The target is the ATP synthase F1 complex delta/epsilon subunit N-terminal domain-containing protein, a bacterial protein.

Target sequence: MELVISSPLQRNVHDVAWVELNSDVGNLIIQPSHAPMVIALKRDSQVIYGLMSGKQDTITVVSGIAHVTRESVLLLVV

Starting nanobody, the first parent: QVQLVESGGGLVQAGGSLRLSCAASGFEEHILAERWYRQAPGKEREWVAAIGVTWGGTYYADSVKGRFTISRDNAKNTVYLQMNSLKPEDTAVYYCNVLAIDPGQNREGYWGQGTQVTVSA

Predicted complex (target, then binder):
Amino acid sequence: MELVISSPLQRNVHDVAWVELNSDVGNLIIQPSHAPMVIALKRDSQVIYGLMSGKQDTITVVSGIAHVTRESVLLLVV
Amino acid sequence: QVQLVESGGGLVQAGGSLRLSCAASGFEEHILAERWYRQAPGKEREWVAAIGVTWGGTYYADSVKGRFTISRDNAKNTVYLQMNSLKPEDTAVYYCNVLAIDPGQNREGYWGQGTQVTVSA
Repeated sequence: MELVISSPLQRNVHDVAWVELNSDVGNLIIQPSHAPMVIALKRDSQVIYGLMSGKQDTITVVSGIAHVTRESVLLLVV
Repeated sequence: QVQLVESGGGLVQAGGSLRLSCAASGFEEHILAERWYRQAPGKEREWVAAIGVTWGGTYYADSVKGRFTISRDNAKNTVYLQMNSLKPEDTAVYYCNVLAIDPGQNREGYWGQGTQVTVSA
């Protein structure tokens, strides 16, 4: 699944097996073929993702949204 | 119980080929990804290749691109690594790794016992 991390200054793309998101209503783990949705990310929260290599990475977001499709997760963040 | 059984290792001359297999059993949950790693004596374990079970995407370390091919037989729950144009630097113990649908509990996945690959000059 493709993870796109888009901020005002840069755009990063990763091949991931899963993405963990934190919202005001709880923690969510997005896996391939997940139903489409839009999620507001919790302020000053972490996004954690597992790369296809098995490596795990983390980013911290001030605010943003996640746009989930069957094939991708788009993060629009600051 | 979860079991991963690697096979297909052995001794081969440089320029030769081997095909590794990893048979997975005992998984109650859906498998997300299957991966190959290798560890040479005195070195850290390194990633070699991965396959996404649902979408079929394949991924390779730069050192093996164009020489190695990962594939999967879904009916047998078996992943393969076809290794061509082998070099002495490919000598290592090769490990299979399986990531299941519950990444919150086990994000490292499950490891096999390893199979030795030795490439002579």

Structures and binding outcomes alike were computed, not measured, so every effect reported here, however plausible, is only a prediction. Residues are numbered sequentially along each chain shown.

The first variant carried the mutation Arg35Leu, in CDR1 of the binder. It was expected to be a weaker binder than the parent, which was therefore kept. In the parent, Arg35 made only light contact with target residues Leu51, Met52, Ser53 and Gly54. With Leu35 the model did not settle on a reliable placement, so no new contacts could be read. The mutation removed a positive charge, which may have mattered, although such slight contacts do not establish why.

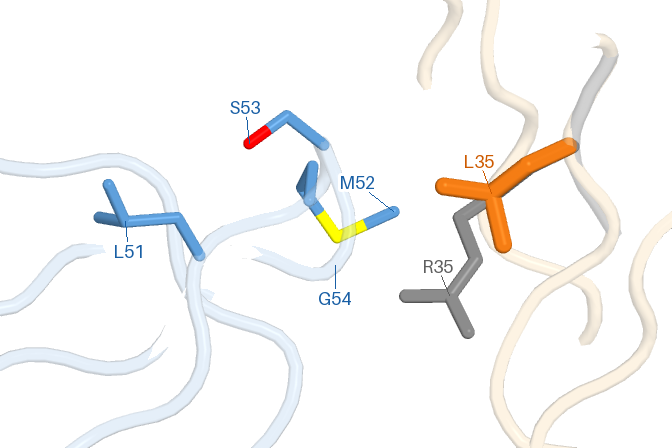
Close-up of Arg35Leu laid onto the earlier design's pose, with the old side chain in gray, the new one in orange and target residues Leu51, Met52, Ser53 and Gly54 in blue. In every panel, a dashed line is a polar contact in that particular model; some don't hold up in repeat predictions, and the text doesn't count them.

The next variant tested Arg35Ser at the same CDR1 position. By the model, it was less likely to bind than the parent, and the arginine stayed. Serine is small, polar and uncharged, so it lacked both the reach and the charge of Arg35, which had lightly touched Leu51, Met52, Ser53 and Gly54 of the target. The variant's own binding pose was too uncertain to show what Ser35 did instead.

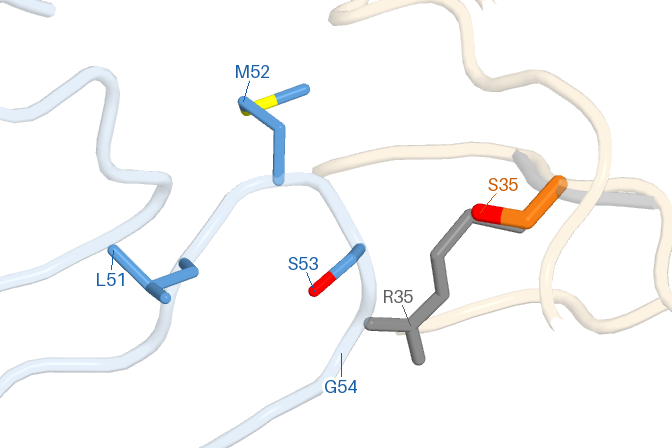
Close-up of Arg35Ser laid onto the earlier design's pose, with target residues Leu51, Met52, Ser53 and Gly54 drawn.

Arg35Gln followed, placing a longer polar side chain at this position. The calculation disfavored it too, and the parent was unchanged. Glutamine keeps polarity and some length but not the positive charge, so polarity alone did not appear to be enough here. Again the variant lacked a dependable pose, leaving the fate of the light contacts with Leu51, Met52, Ser53 and Gly54 unknown.

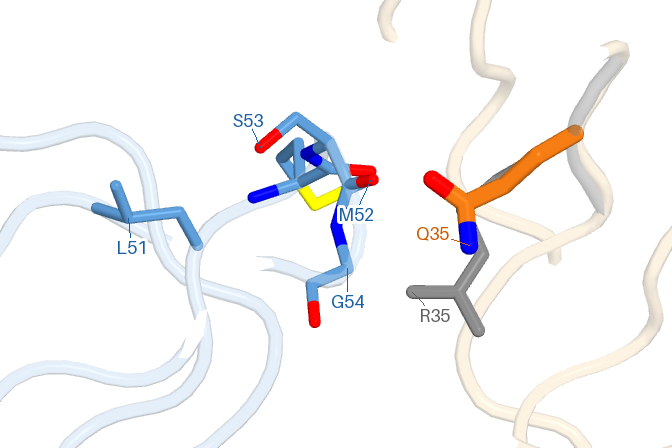
Close-up of Arg35Gln laid onto the earlier design's pose, with target residues Leu51, Met52, Ser53 and Gly54 drawn.

In CDR3, one variant carried Gly104Ala. It was expected to bind about as well as the parent, and it did not replace it. Gly104 had lain at the edge of the interface, just reaching Ile29 of the target, and Ala104 did the same. Alanine adds only a single methyl group, which is consistent with so little change.

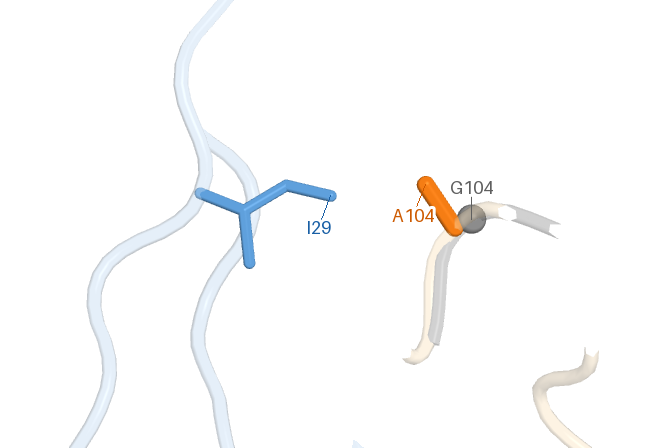
Close-up of Gly104Ala, with target residue Ile29 drawn.

A triple variant combined Leu32Ile in CDR1, Thr54Ser in CDR2 and Gln105Ser in CDR3. It was expected to be a stronger binder and became the new parent. Leu32 had packed against Gln31 of the target, while Ile32 packed against both Gln31 and Pro32. Thr54 had lightly touched Ser33, and Ser54 touched Pro32 as well. Position 105 had no steady target contact before or after. Elsewhere, the binder's Ile101 gained packing against Gln31. The broader nonpolar contact with Pro32 may have contributed, but the three mutations were not tested separately, so none can be given the credit.

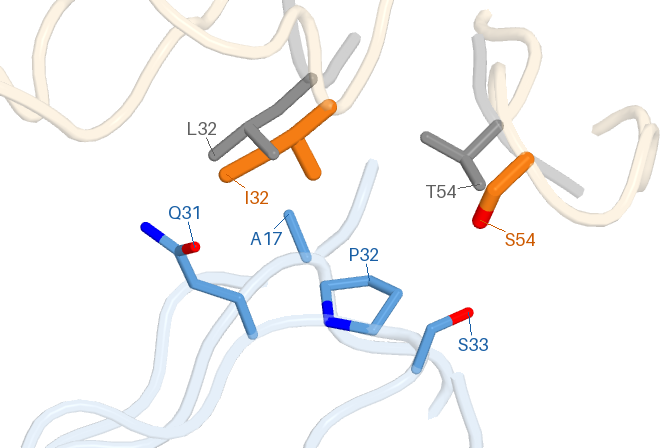
Close-up of Leu32Ile/Thr54Ser, with target residues Ala17, Gln31, Pro32 and Ser33 drawn.

The variant Ser54Tyr/Tyr59Ala/Arg107Phe changed two CDR2 positions and one in CDR3. It was strongly disfavored by the calculation, and the parent remained. Before the change, Ser54 lightly touched Pro32 and Ser33, Tyr59 packed against Asp15 and Met52, and Arg107 packed against Trp18 while forming a salt bridge with Glu20 of the target. The new contacts could not be read with confidence. Phenylalanine has no charge with which to keep that salt bridge, and alanine is much smaller than tyrosine. Either loss could have hurt, but the combination does not separate them.

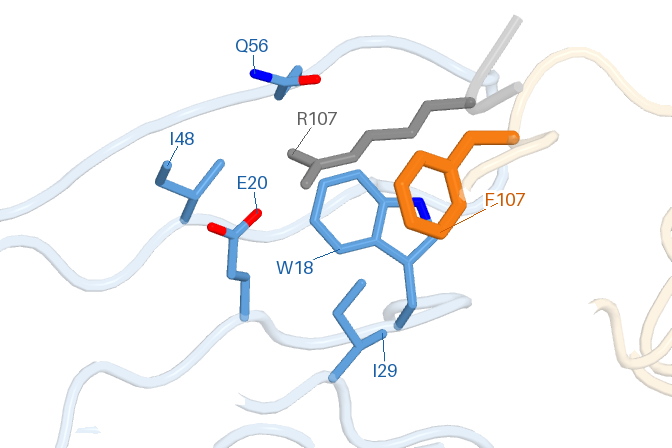
Close-up of Arg107Phe, with target residues Trp18, Glu20, Ile29, Ile48 and Gln56 drawn.

Arg35Trp then put a large aromatic side chain at position 35 of CDR1. This variant was far less likely to bind, by the model, and Arg35 was retained. The arginine still made only glancing contact with Leu51, Met52, Ser53 and Gly54, and the variant gave no trustworthy pose for comparison. Tryptophan is bulky as well as uncharged. Its size may explain why the predicted loss was larger than with leucine, serine or glutamine, although those were tested in the earlier parent.

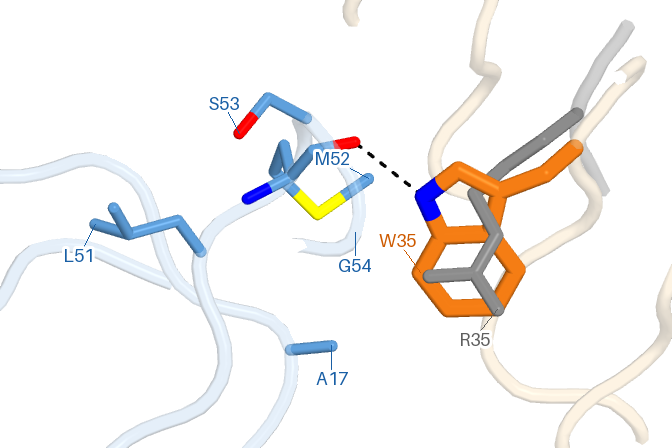
Close-up of Arg35Trp, with target residues Ala17, Leu51, Met52, Ser53 and Gly54 drawn.

The next variant carried Ile101Leu in CDR3. The calculation favored it over the parent, and Leu101 was carried forward. Ile101 had packed against Trp18 and Gln31 of the target, and its backbone had also hydrogen-bonded to Gln31. Leu101 kept the packing against both residues, but the backbone hydrogen bond was no longer seen. Leucine and isoleucine are both nonpolar and equal in size, which fits the preserved packing. The contacts do not explain why the variant was expected to improve.

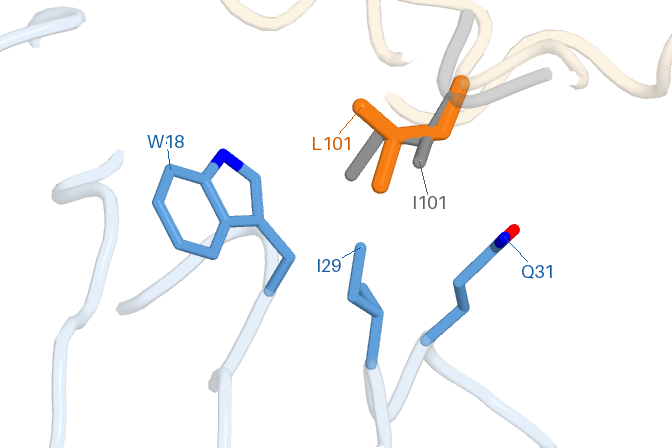
Close-up of Ile101Leu, with target residues Trp18, Ile29 and Gln31 drawn.

Ala50Leu/Leu99His/Leu101Phe joined one CDR2 mutation to two in CDR3. Together they were expected to hurt binding badly, so the parent stood. Ala50 had packed against Met52, Leu99 had lightly touched Ala17 and Trp18, and Leu101 had packed against Trp18 and Gln31. No reliable pose emerged for the variant. Two of the mutations added bulk and the third put a more polar side chain next to Ala17 and Trp18; any of these changes might have been at fault, and the result cannot say which.

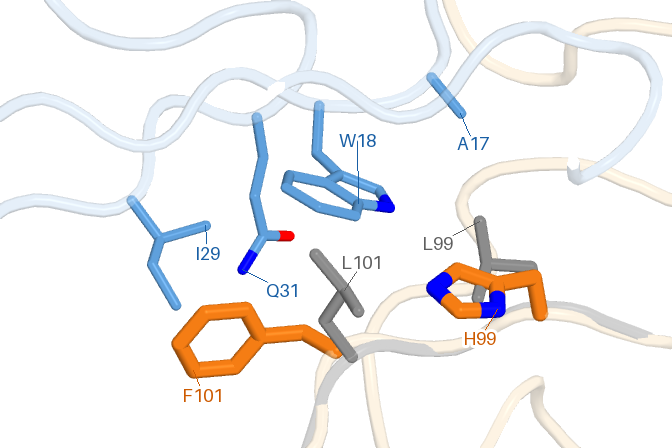
Close-up of Leu99His/Leu101Phe laid onto the earlier design's pose, with target residues Ala17, Trp18, Ile29 and Gln31 drawn.

Leu99Asp changed CDR3 position 99 alone. It was expected to be a much weaker binder, and Leu99 was kept. In the parent, this leucine made light contact with Ala17 and Trp18 of the target. Aspartate replaced a nonpolar side chain with a negatively charged one, a likely poor match for those two mostly nonpolar neighbors. The variant's placement was uncertain, so the contacts of Asp99 itself remain unknown.

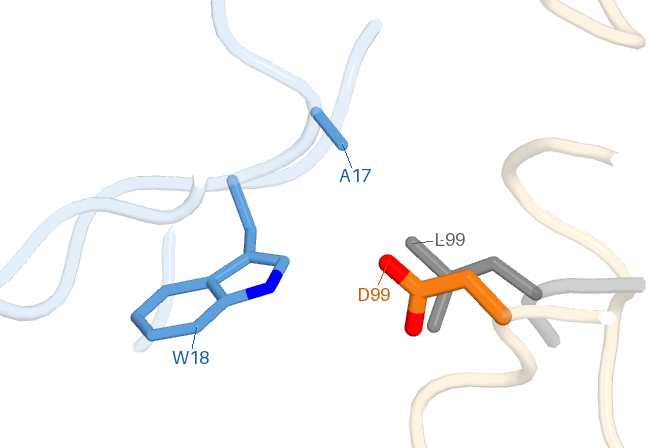
Close-up of Leu99Asp, with target residues Ala17 and Trp18 drawn.

Another triple variant, Tyr59Arg/Leu101Ser/Arg107Thr, changed one CDR2 and two CDR3 positions. The model rated it far less likely to bind, leaving the parent in place. The parent's Tyr59 packed against Asp15 and Met52, Leu101 against Trp18 and Gln31, and Arg107 against Trp18, with a salt bridge to Glu20. The variant had no dependable pose. Threonine is uncharged and cannot maintain the salt bridge, while serine offers little nonpolar surface in place of leucine. These losses are plausible causes, but they came together with the change at position 59.

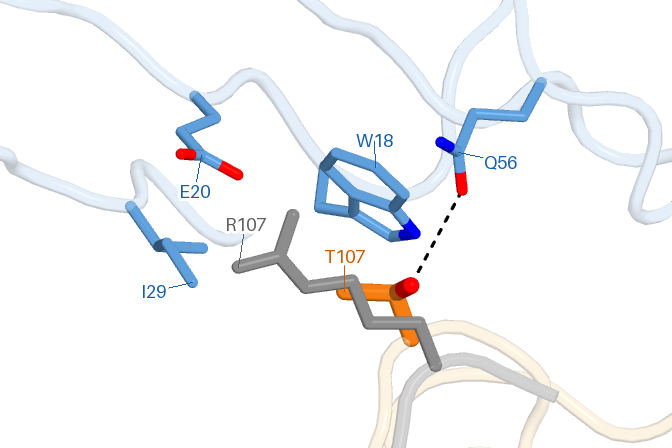
Close-up of Arg107Thr, with target residues Trp18, Glu20, Ile29 and Gln56 drawn.

His30Ser was a single mutation in CDR1. The calculation put it level with the parent, which was not replaced. Neither His30 nor Ser30 had a steady contact with the target. Exchanging an aromatic ring for a small polar side chain therefore altered no visible part of the interface, in keeping with the absence of a predicted effect.

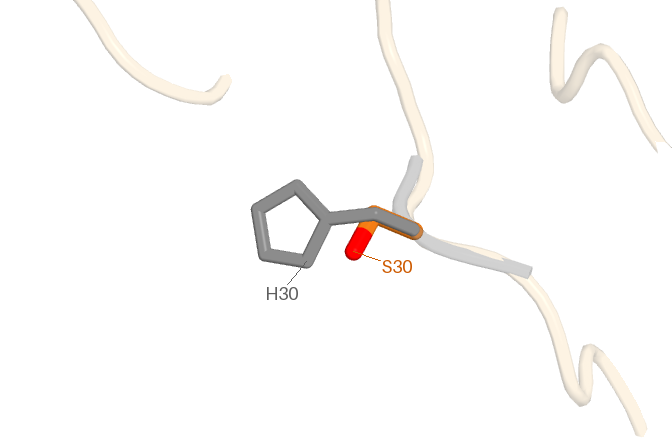
Close-up of His30Ser, with no target residue close enough to be drawn.

In CDR2, Gly52Leu replaced the smallest residue with a sizeable nonpolar one. The variant was expected to be a far weaker binder, and Gly52 remained. Gly52 had only grazed Met52 of the target, whereas Leu52 packed against both Pro32 and Met52. The binder's Trp47 also gained packing against Met52. In exchange, Ala50 and Trp55 lost their packing against Met52, and Leu101 lost its packing against Gln31. The added bulk probably displaced neighboring contacts, so that new contact at position 52 did not make up for what was lost around it.

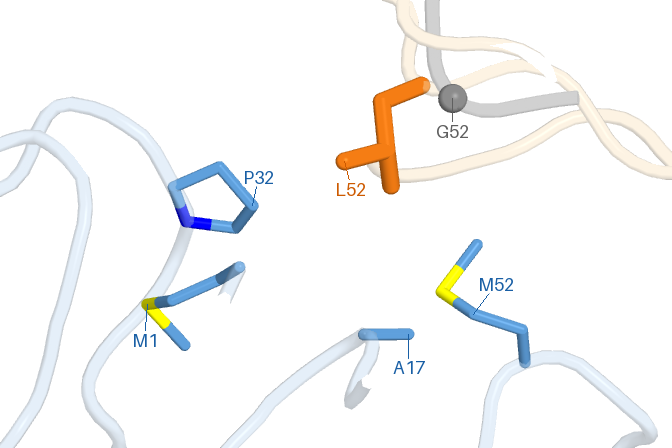
Close-up of Gly52Leu, with target residues Met1, Ala17, Pro32 and Met52 drawn.

Ile32Tyr/Leu99Phe/Arg107Tyr introduced three aromatic residues, one in CDR1 and two in CDR3. It was strongly disfavored, and the parent was left unchanged. Ile32 had packed against Ala17, Gln31 and Pro32; Leu99 had touched Ala17 and Trp18; and Arg107 had packed against Trp18 and paired with Glu20. No firm pose was available for the replacements. Tyrosine at 107 lacks the positive charge needed for the salt bridge, one possible reason for the loss, but the other two mutations may have contributed.

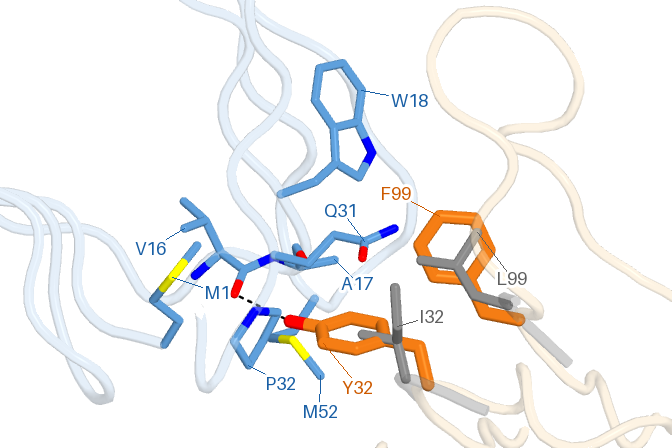
Close-up of Ile32Tyr/Leu99Phe, with target residues Met1, Val16, Ala17, Trp18, Gln31, Pro32 and Met52 drawn.

Gly104Pro returned to CDR3 position 104. This variant was more likely to bind than the parent, by the model, and it became the parent in turn. Gly104 had no steady target contact in that parent, and Pro104 made only a light one with Ile29. Proline is more rigid than glycine and may have steadied the loop, but this is an inference; the small change in contact does not account for the gain by itself.

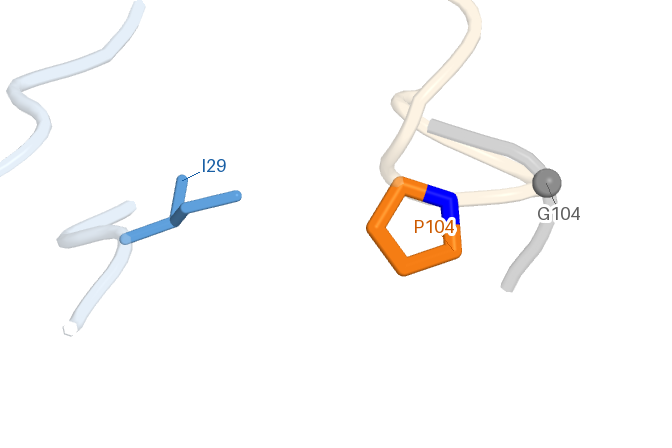
Close-up of Gly104Pro, with the old binder laid onto the new pose and target residue Ile29 drawn.

Gly52Leu was then tested again, now alongside Pro104. Once more it was expected to hurt binding greatly, and the glycine was retained. Gly52 still touched Met52 only lightly. This time the variant gave no reliable pose, so the rearranged contacts seen with the earlier parent could be neither confirmed nor excluded. The extra size of leucine remains the likeliest common reason.

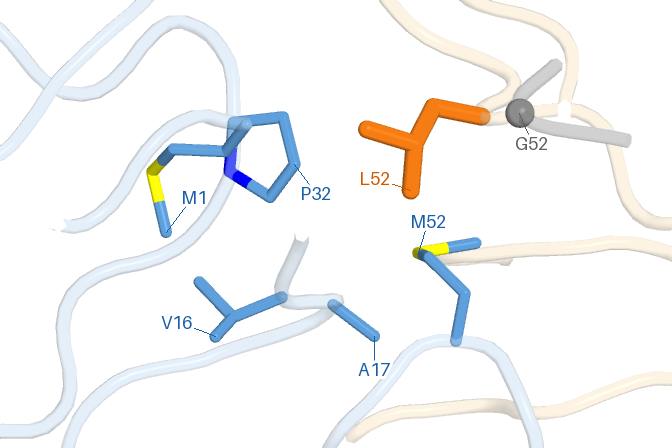
Close-up of Gly52Leu in the later parent, with target residues Met1, Val16, Ala17, Pro32 and Met52 drawn.

Trp55Asn, in CDR2, exchanged a large aromatic side chain for a smaller polar one. It was expected to be a much weaker binder, and Trp55 was kept. The tryptophan had packed against Pro32 and Met52 of the target. Asn55 lost both contacts and only brushed Met1. Because this was a single mutation, the predicted loss can be tied to position 55, most likely through the missing nonpolar, aromatic surface.

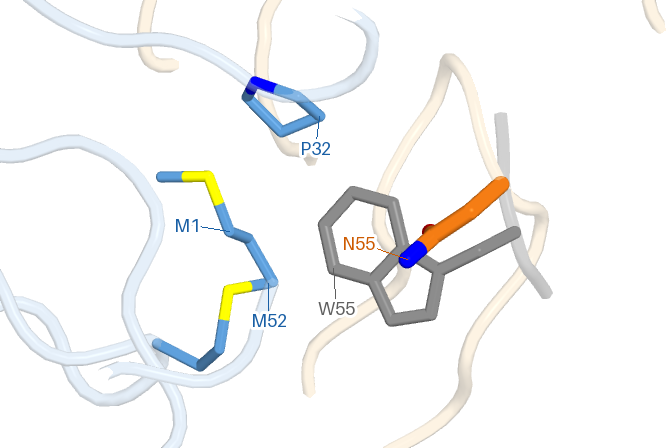
Close-up of Trp55Asn, with target residues Met1, Pro32 and Met52 drawn.

Glu28Thr removed a negative charge from CDR1. The calculation disfavored this variant, and Glu28 stayed in the parent. Neither the glutamate nor the threonine had a steady contact with the target, so the contacts offer no explanation for the expected loss.

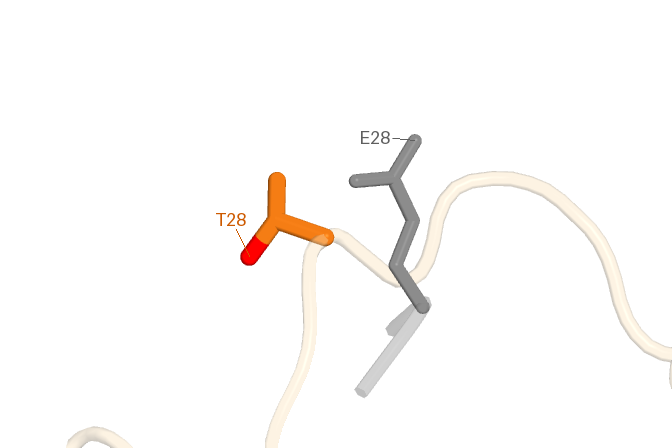
Close-up of Glu28Thr, with no target residue close enough to be drawn.

The overall best design was thus the parent carrying Leu32Ile/Thr54Ser/Ile101Leu/Gly104Pro/Gln105Ser. It was expected to be a far stronger binder than the starting nanobody, although its modelled interface was only moderately certain.

Final design: QVQLVESGGGLVQAGGSLRLSCAASGFEEHIIAERWYRQAPGKEREWVAAIGVSWGGTYYADSVKGRFTISRDNAKNTVYLQMNSLKPEDTAVYYCNVLALDPPSNREGYWGQGTQVTVSA

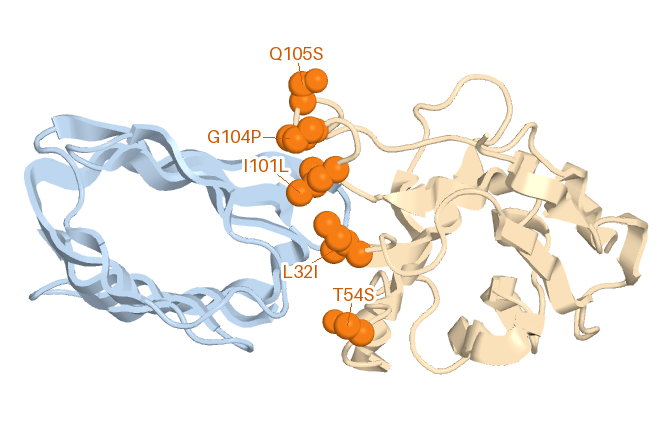
The whole final complex, with the target in pale blue, the binder in pale orange and the side chains that differ from the start shown as orange spheres.

For this target, the predictions favor a largely nonpolar binder surface with one well-placed charge pair. Trp55 is the best-supported CDR2 anchor: its aromatic surface packs against Pro32 and Met52, and asparagine alone was expected to cost much of the binding. Beside it, Gly52 should stay small, since leucine was strongly disfavored in two parents. Ala50 and Tyr59 also pack against Met52, with Tyr59 reaching Asp15 too, but they were changed only in combinations, so their individual needs are less certain.

In CDR1 and CDR3, the predictions favor aliphatic side chains at positions 32 and 101, facing Gln31 along with Ala17 and Pro32 or Trp18, respectively. The support is clearest for leucine at 101; isoleucine at 32 arrived with other mutations. Leu99 should remain nonpolar, and a negative charge there is best avoided. Arg107 packs against Trp18 and pairs with Glu20. Every variant that lost its charge was expected to do far worse, but always with other mutations present, so keeping arginine is prudent rather than proven.

Some positions matter in the model without strong contacts. Arg35 is best kept, as leucine, serine, glutamine and tryptophan were all disfavored, and Glu28 is better left than changed to threonine. Proline is favored at 104, where alanine made no real difference in an earlier parent. Framework residues Tyr37, whose side chain hydrogen-bonds to the backbone of Ser53, and Trp47, which packs against Ser53, were never varied; retaining them is the cautious choice.